# A helical minibinder against an Oxalobacteraceae GTPase

The binder covers a mostly helical surface of an Oxalobacteraceae GTPase, where nonpolar side chains lie among arginines. The target sequence may be just one domain of the protein.

Target sequence: MTAAVRHATPLTLVSGGRAGEREASIAQVLLPEQPSAVILEGLADGNSILADLAEQTSPSFPLQLLRIAPGCLCCSGNLVLRVTLNRLLRHPPARLFISLADATHIEQLRTWLTASPYDVLLAPQADIVVS

Starting binder, 82 residues: SQIEFLREILVEDRAIRARLLARLAAFGGPSEIAERIRARFRRRHPGFEPEPGENYEDLALLYFMYEDEIEEAERELAALEQ

Predicted structure:
């Protein structure tokens, strides 16, 4: 095996409900020994469960939490998401979650995330939809 | 490969940085950083006009996010190409 072997990062899109509910759904599926990254769009709706977990991060439960301002994640001009994702994928986590404040354009975002260069870097998983 | 990923993102990231610099250069208002950016850009792109309604602080933050990412990617690429 070469030292440069890269495996696609499982990507889960999370939508629906309120911000805290989306965070709770992510927290329920995190694995203690797998470094995970979570990109949260928008403001917390109270105390942030994932922010609390990230403050407690240790070698047994590493969690990167990245918050971006509300905006259209599906638009070609969402430059904040692009730069955030590119920075993250230079040293990819074992799993990536993106929590959407508004799922109106989730299919456009999915299309963007499955196009070059991300098509070989990310492996889409089933969405988490909070009802 | 990592080298291919870095080269691919750098091409577009540099183009994005140039467009952000153009928009910052057209912005009015006081700031030492903005003045440095405006002076650099206006020499290269005379006549550019900003989009109405842009927020200078958000645009400057975004510009520096790309500047930092490009510098990190260039450093990593140079190390891999040794």
């Amino acid at each position: 095996m070469t030292a440069a072997v890269r495996h696609a990062t499982p990507l889960t899109l999370v939508s629906g409900g309120r911000a805290g509910e989306r965070e709770a759904s992510i927290a329920q599926v995190l694995l203690p020994e797998q470094p995970s990254a979570v990109i949260l769009e928008g403001l917390a709706d109270g105390n942030s469960i994932l922010a609390d977990l990230a403050e407690q991060t240790s070698p047994s439960f590493p969690l990167q939490l990245l918050r971006i301002a509300p905006g259209c994640l599906c638009c070609s001009g969402n430059l904040v998401l692009r730069v955030t994702l590119n920075r993250l994928l230079r040293h990819p986590p074992a799993r990536l979650f993106i929590s959407l404040a508004d799922a109106t354009h989730i299919e456009q975002l999915r299309t963007w995330l499955t196009a070059s260069p991300y098509d070989v870097l990310l492996a889409p998983q089933a969405d988490i939809v909070v009802s | 490969s990592q080298i291919e990923f870095l080269r691919e993102i750098l091409v577009e990231d540099r183009a994005i940085r140039a467009r952000l610099l153009a928009r910052l250069a057209a912005f009015g208002g006081p700031s030492e950083i903005a003045e440095r950016i405006r002076a650099r850009f206006r020499r290269r792109h005379p006549g550019f006009e900003p989009e109405p309604g842009e927020n200078y602080e958000d645009l400057a933050l975004l510009y520096f996010m790309y500047e930092d990412e490009i510098e990190e990617a260039e450093r990593e690429l140079a190390a891999l190409e040794q």

The binder's first helix lies across target L79, R82, N86, L89 and R90 and reaches a neighbouring patch made of S116, P117 and L121. Its third helix meets target L79, V80, V83, R87 and R90. Each round makes one or more swaps in the parent, the best binder so far, and is judged against it. All structures and binding effects described here come from computation, not experiment.

## 1. I16A

Binder I16, in the first helix, rests against target L79 and R82. The predicted verdict on I16A is much weaker binding. The variant has no reliable docked position, probably because alanine is too short to cover the leucine and the nonpolar stem of the arginine.

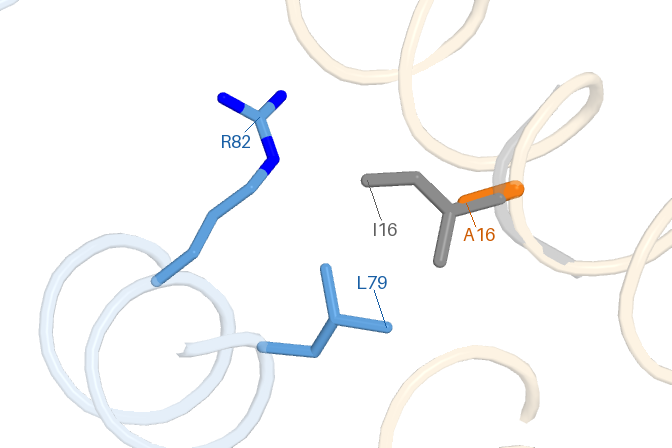
I16A overlaid on the parent's pose near target L79 and R82, with the old side chain gray, the new one orange and target residues blue. In every panel, a dashed line is a polar contact in that particular model; the text goes by what most predictions agree on, which may be fewer bonds.

## 2. I16D

The same binder isoleucine, next to target L79 and R82, becomes aspartate. The thing to know about I16D is that it greatly weakens the modelled interaction, leaving the pose uncertain. A carboxylate could in principle pair with R82, but nonpolar cover for L79 seems to matter more.

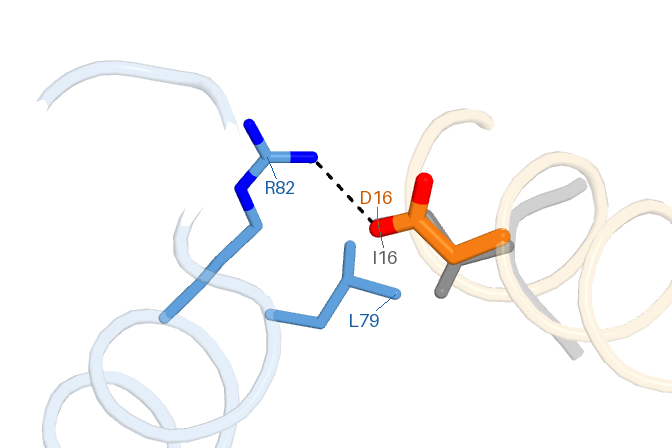
I16D beside target L79 and R82.

## 3. Y66R

Binder Y66, in the third helix, lies against target L79 and V83 and hydrogen-bonds to the L79 backbone. What Y66R does is cut predicted binding sharply. No dependable complex emerges. Arginine gives up the aromatic ring and brings positive charge to an arginine-rich surface, and either could explain the loss.

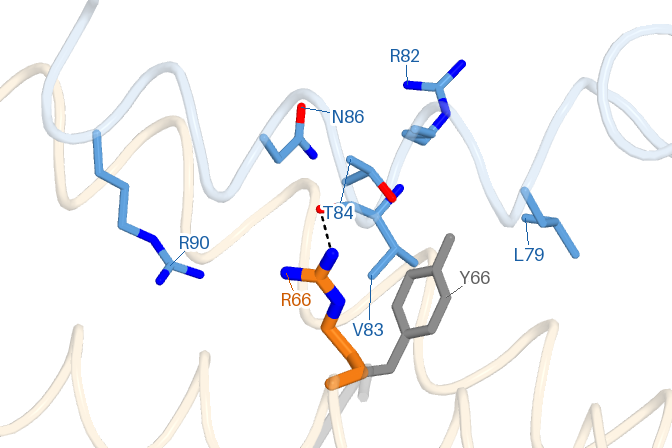
Y66R with target L79, R82, V83 and N86 among the surrounding residues.

## 4. E76D

Binder E76, further along the third helix, forms a salt bridge with target R90. E76D yields a tighter binder in the prediction and becomes part of the parent.

The aspartate keeps the salt bridge. In the first helix, binder Q2 gains a hydrogen bond to the backbone of target L89, and binder F5 gains contact with target Y118. The shorter acid may let the binder settle a little differently while holding the same charge pair.

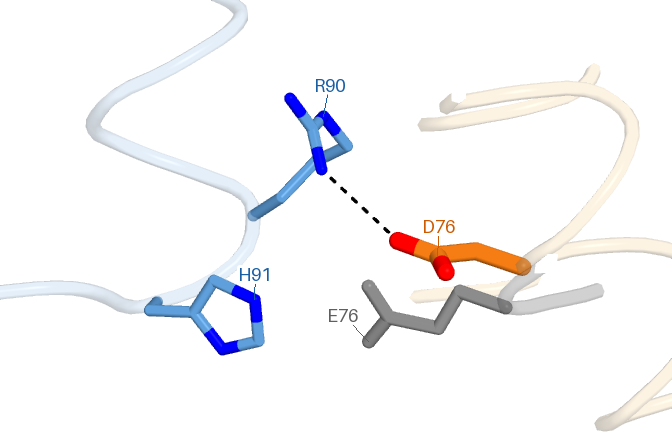
E76D near target R90 and H91.

## 5. E72W

In the new parent, third-helix E72 also forms a salt bridge with target R90. For E72W, the computed verdict is far worse binding. Tryptophan lies against R90, but the salt bridge is gone and the binder shifts on the target. Bulky contact appears to be a poor substitute for opposite charge here.

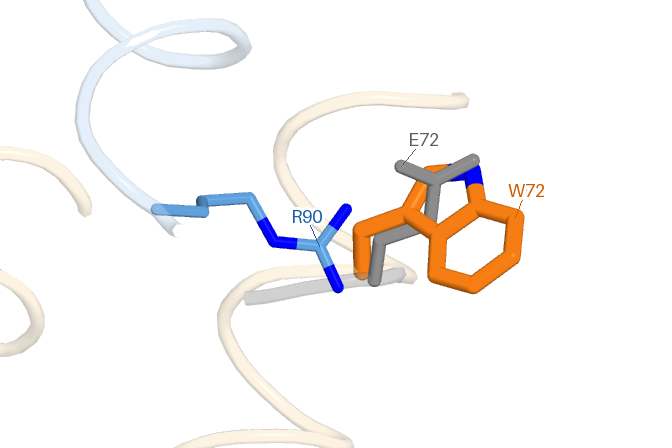
E72W next to target R90.

## 6. Y66R

Y66R returns, now in the parent carrying D76, where binder Y66 still touches target L79 and V83 and bonds to the L79 backbone. The swap is again expected to weaken the interaction severely. Docking is uncertain in this background too, which suggests that the nonpolar patch suits a ring much better than a positive charge.

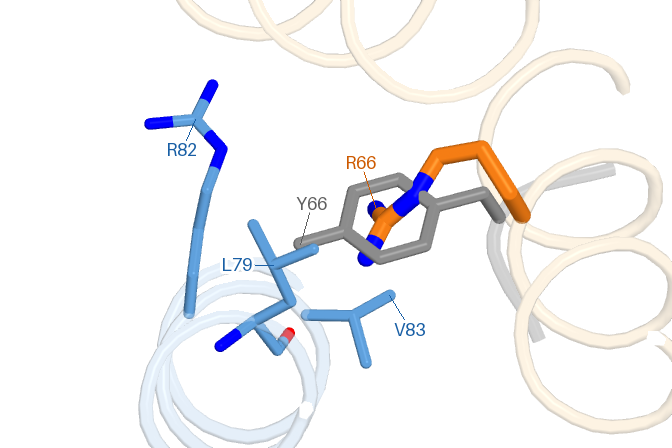
Y66R overlaid on the parent's pose, with target L79, R82 and V83.

## 7. F5E

Binder F5, in the first helix, nestles among target N86, L89, P117, Y118 and L121. F5E reduces predicted binding by a wide margin. The variant cannot be placed with confidence, probably because a charged group is costly to bury in this largely hydrophobic hollow.

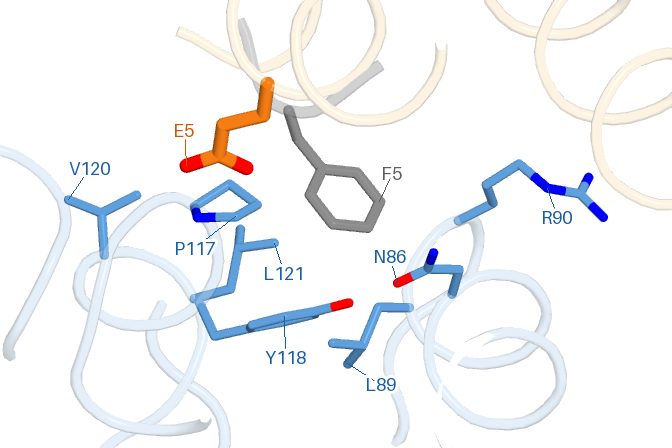
F5E overlaid on the parent's pose, with target residues including L89, P117, Y118 and L121.

## 8. E8Y/I16Q/Y66W

Binder E8 hydrogen-bonds to target S116 and touches P117. Binder I16 covers target L79 and R82, while Y66 meets L79 and V83 and bonds to the L79 backbone. Together, E8Y/I16Q/Y66W yield a much looser modelled binder with no trustworthy pose. The polar glutamine fits the earlier losses at position 16, but the cost cannot be divided among the three swaps.

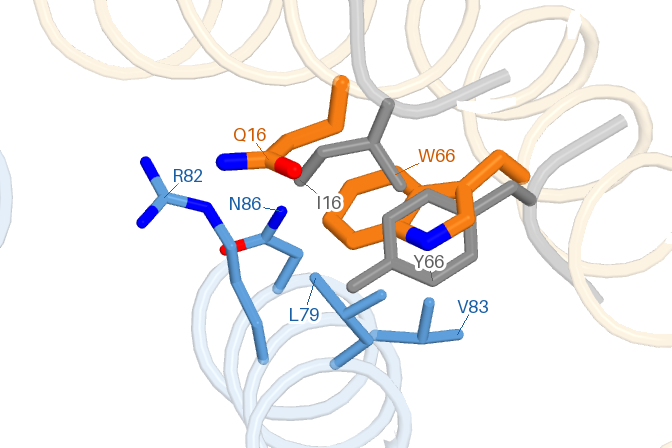
Y66W and I16Q near target L79, R82, V83 and N86.

## 9. F5W

Binder F5, in its hollow between target N86, L89, P117, Y118 and L121, becomes a larger aromatic. The predicted verdict on F5W is weaker binding.

Tryptophan keeps target L89 and L121 and touches R90, but loses N86, P117 and Y118. Binder Q2 also loses its bond to the L89 backbone, and binder E8 fits less closely against target S116. The larger ring seems to seat less well, although it costs less than glutamate does.

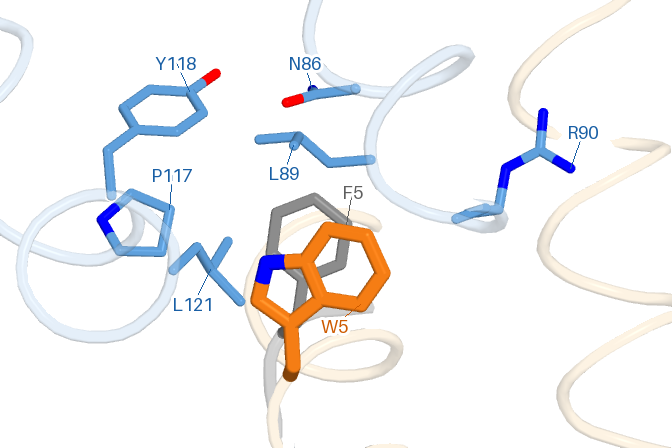
F5W among target N86, L89, R90, P117, Y118 and L121.

## 10. I16E

Glutamate replaces binder I16 at its contact with target L79 and R82. I16E is predicted to weaken the interaction heavily, and no convincing pose is found. The extra reach over aspartate brings no rescue, consistent with a position that needs hydrophobic bulk.

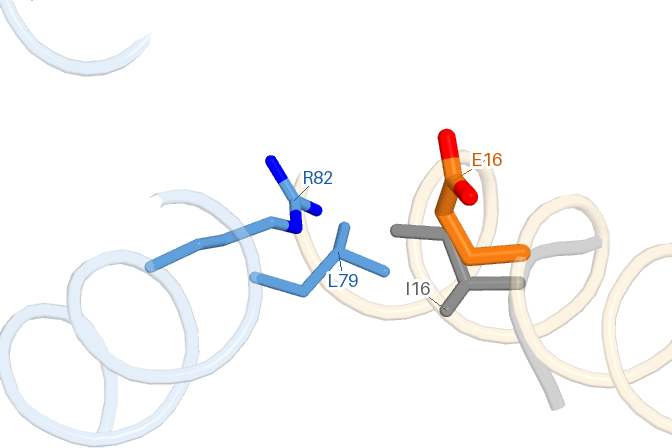
I16E overlaid on the parent's pose, with target L79 and R82.

## 11. A73Y

Binder A73, in the third helix, only grazes target R90. What A73Y does is lower computed binding steeply. The docked arrangement becomes uncertain, so contacts cannot show why. Tyrosine may simply crowd the space where binder E69, E72 and D76 gather around R90.

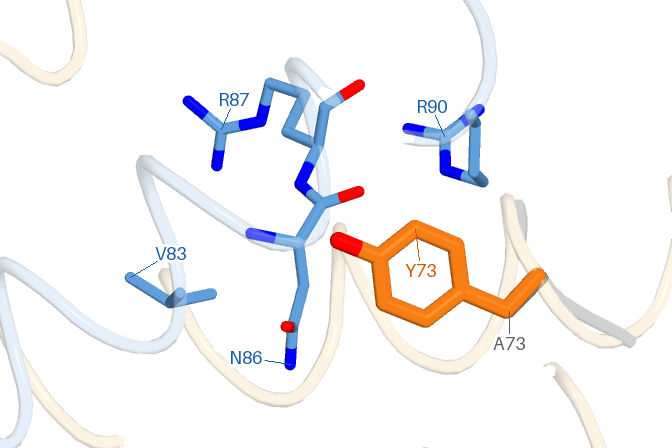
A73Y overlaid on the parent's pose, with target V83, N86, R87 and R90.

## 12. M65L

Binder M65, in the third helix, leans on target V83. M65L yields a binder expected to hold the target more tightly, and the swap joins E76D in the parent.

Leucine touches both V80 and V83 of the target. Binder F5 loses contact with target Y118, and binder E69 lies less closely against target R87. A branched, less flexible side chain plausibly fits the valines well enough to outweigh those losses.

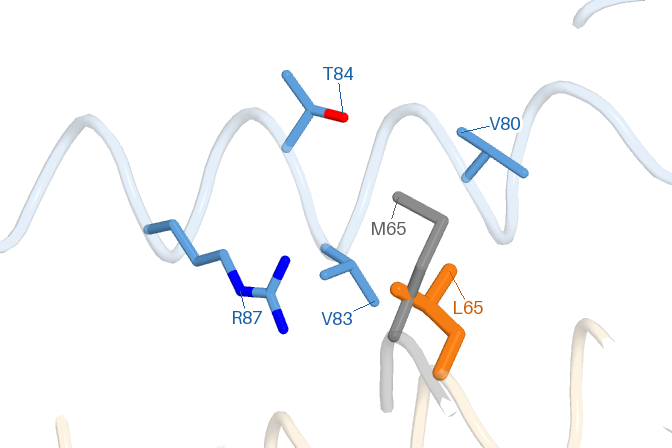
M65L beside target V80, V83, T84 and R87.

## 13. E8Y

Binder E8 touches target S116 and P117 and hydrogen-bonds to the serine. For E8Y alone, the modelled verdict is much worse binding.

Tyrosine keeps contact with P117 but loses S116. Binder Q2 moves its hydrogen bond from the backbone of target L89 to that of R90, and binder F5 now touches R90. The lost serine bond and this rearrangement are the likely costs.

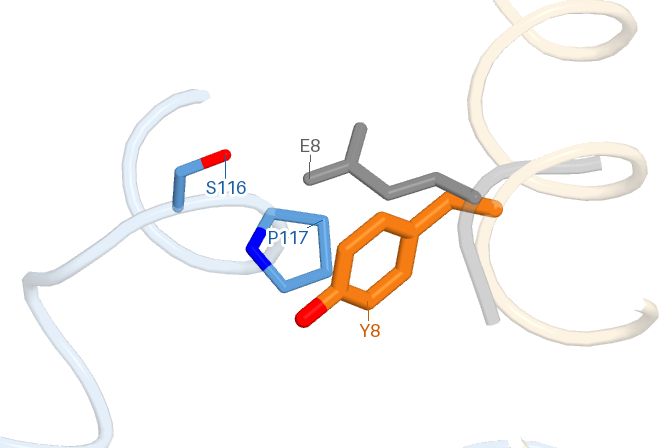
E8Y beside target S116 and P117.

## 14. L65G

Binder L65 covers target V80 and V83. L65G strongly weakens the predicted interaction.

Glycine only brushes target V83 and R87. Binder E69 loses its salt bridge to R87, Q2 loosens from the R90 side chain and F5 leaves N86. New contacts from binder D13 and E69 to N86, and from Q2 to the R90 backbone, do not compensate. Removing the side chain probably exposes the valines, and glycine may also destabilize the helix.

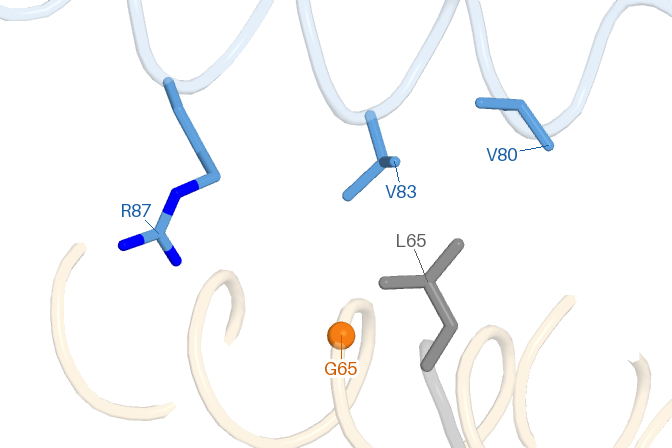
L65G near target V80, V83 and R87.

## 15. F5E/D13K/E49D

Binder F5 sits among target N86, L89, P117 and L121, first-helix D13 forms a salt bridge with target R82, and loop residue E49 has no lasting target contact. F5E/D13K/E49D greatly reduces expected binding and leaves the pose unresolved. Lysine could repel R82, but F5E is very damaging alone, so the other swaps cannot be judged.

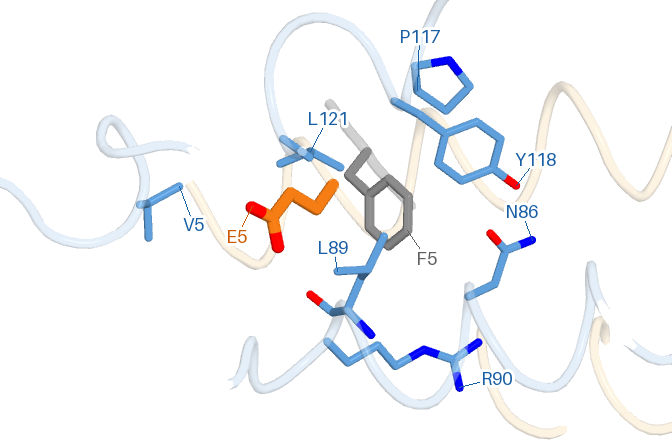
F5E overlaid on the parent's pose, with target residues including N86, L89, P117 and L121.

## 16. Q2T/I16E/E72L

Binder Q2 bonds to the backbone of target L89 and touches R90. Binder I16 covers target L79 and R82, and E72 now forms salt bridges with R87 and R90. Q2T/I16E/E72L yields a far looser predicted binder that lacks a reliable pose. I16E alone could account for this, though leucine also removes the charge facing the arginines.

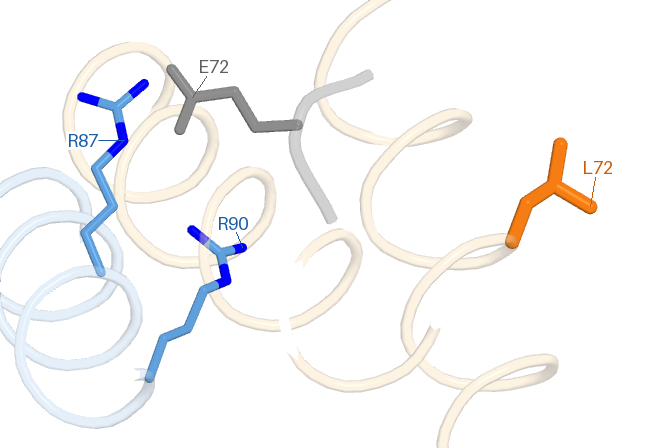
E72L overlaid on the parent's pose, with target R87 and R90.

## 17. L6E/E8D/L65I

Binder L6, in the first helix, rests against target R90. Binder E8 bonds to target S116 beside P117, and L65 covers V80 and V83. The computed verdict on L6E/E8D/L65I is far weaker binding, with no well-defined complex. Lost nonpolar contact at 6, shorter reach at 8 and altered branching at 65 are all possible causes, and none is tested alone.

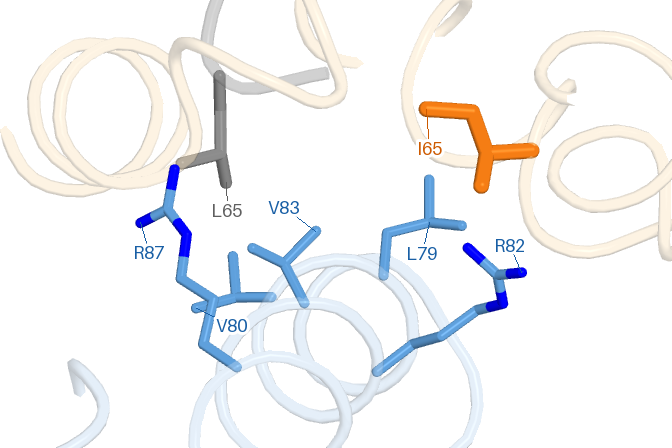
L65I overlaid on the parent's pose, with target L79, V80, R82, V83 and R87.

## 18. E8Q/F48E/L61F

Binder E8 bonds to target S116 and touches P117, while loop residue F48 and third-helix L61 have no persistent target contact. E8Q/F48E/L61F strengthens the modelled interaction, and all three swaps are kept.

Glutamine retains the S116 bond and the P117 contact. Binder F61 lightly touches target V80, E48 stays off the interface, and binder E12 gains a salt bridge with target R82. Any of the swaps could contribute, and none can be credited individually.

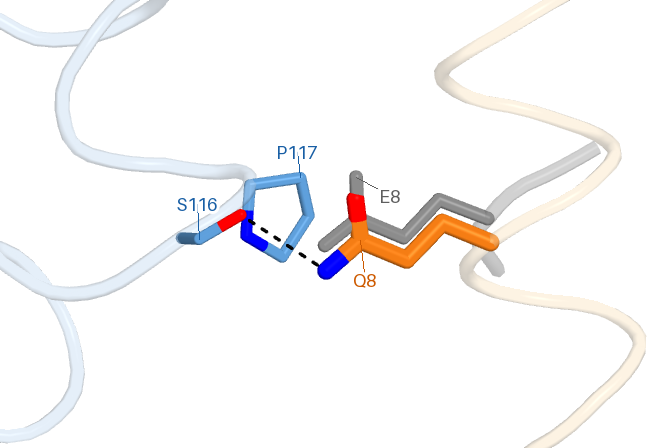
E8Q beside target S116 and P117.

## The resulting binder

The best design carries E8Q/F48E/L61F/M65L/E76D. It is predicted to bind far better than the starting binder, with a confidently modelled interface.

Final sequence: SQIEFLRQILVEDRAIRARLLARLAAFGGPSEIAERIRARFRRRHPGEEPEPGENYEDLAFLYFLYEDEIEEAERDLAALEQ

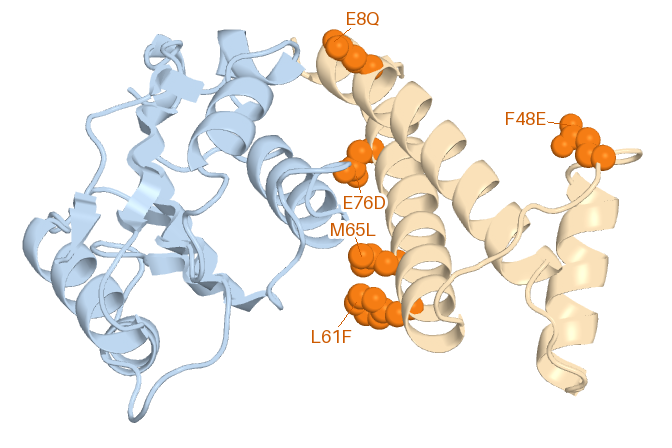
The final complex, with the target pale blue, the binder pale orange and side chains that differ from the start as orange spheres.

## What this target wants

The predictions favor well-fitted hydrophobic side chains on the target's nonpolar patches. These are binder F5 by target L89, P117 and L121, I16 over L79 and R82, and L65 over V80 and V83. Binder Y66 combines contact at L79 and V83 with a hydrogen bond to the target backbone. Binder L6, I9 and L62 complete the packing, though none is varied alone.

The favored design meets the target's arginines with acids: binder E12 and D13 at R82, E69 and E72 at R87 and R90, and D76 at R90, where aspartate is preferred to glutamate. At position 8, glutamate and glutamine both keep the hydrogen bond to target S116.

The predictions argue against charge in place of F5, I16 or Y66, against shrinking position 16 to alanine or 65 to glycine, and against large aromatics in place of E8, E72 or A73. Even at position 5, which suits a ring, tryptophan is expected to bind less well than phenylalanine.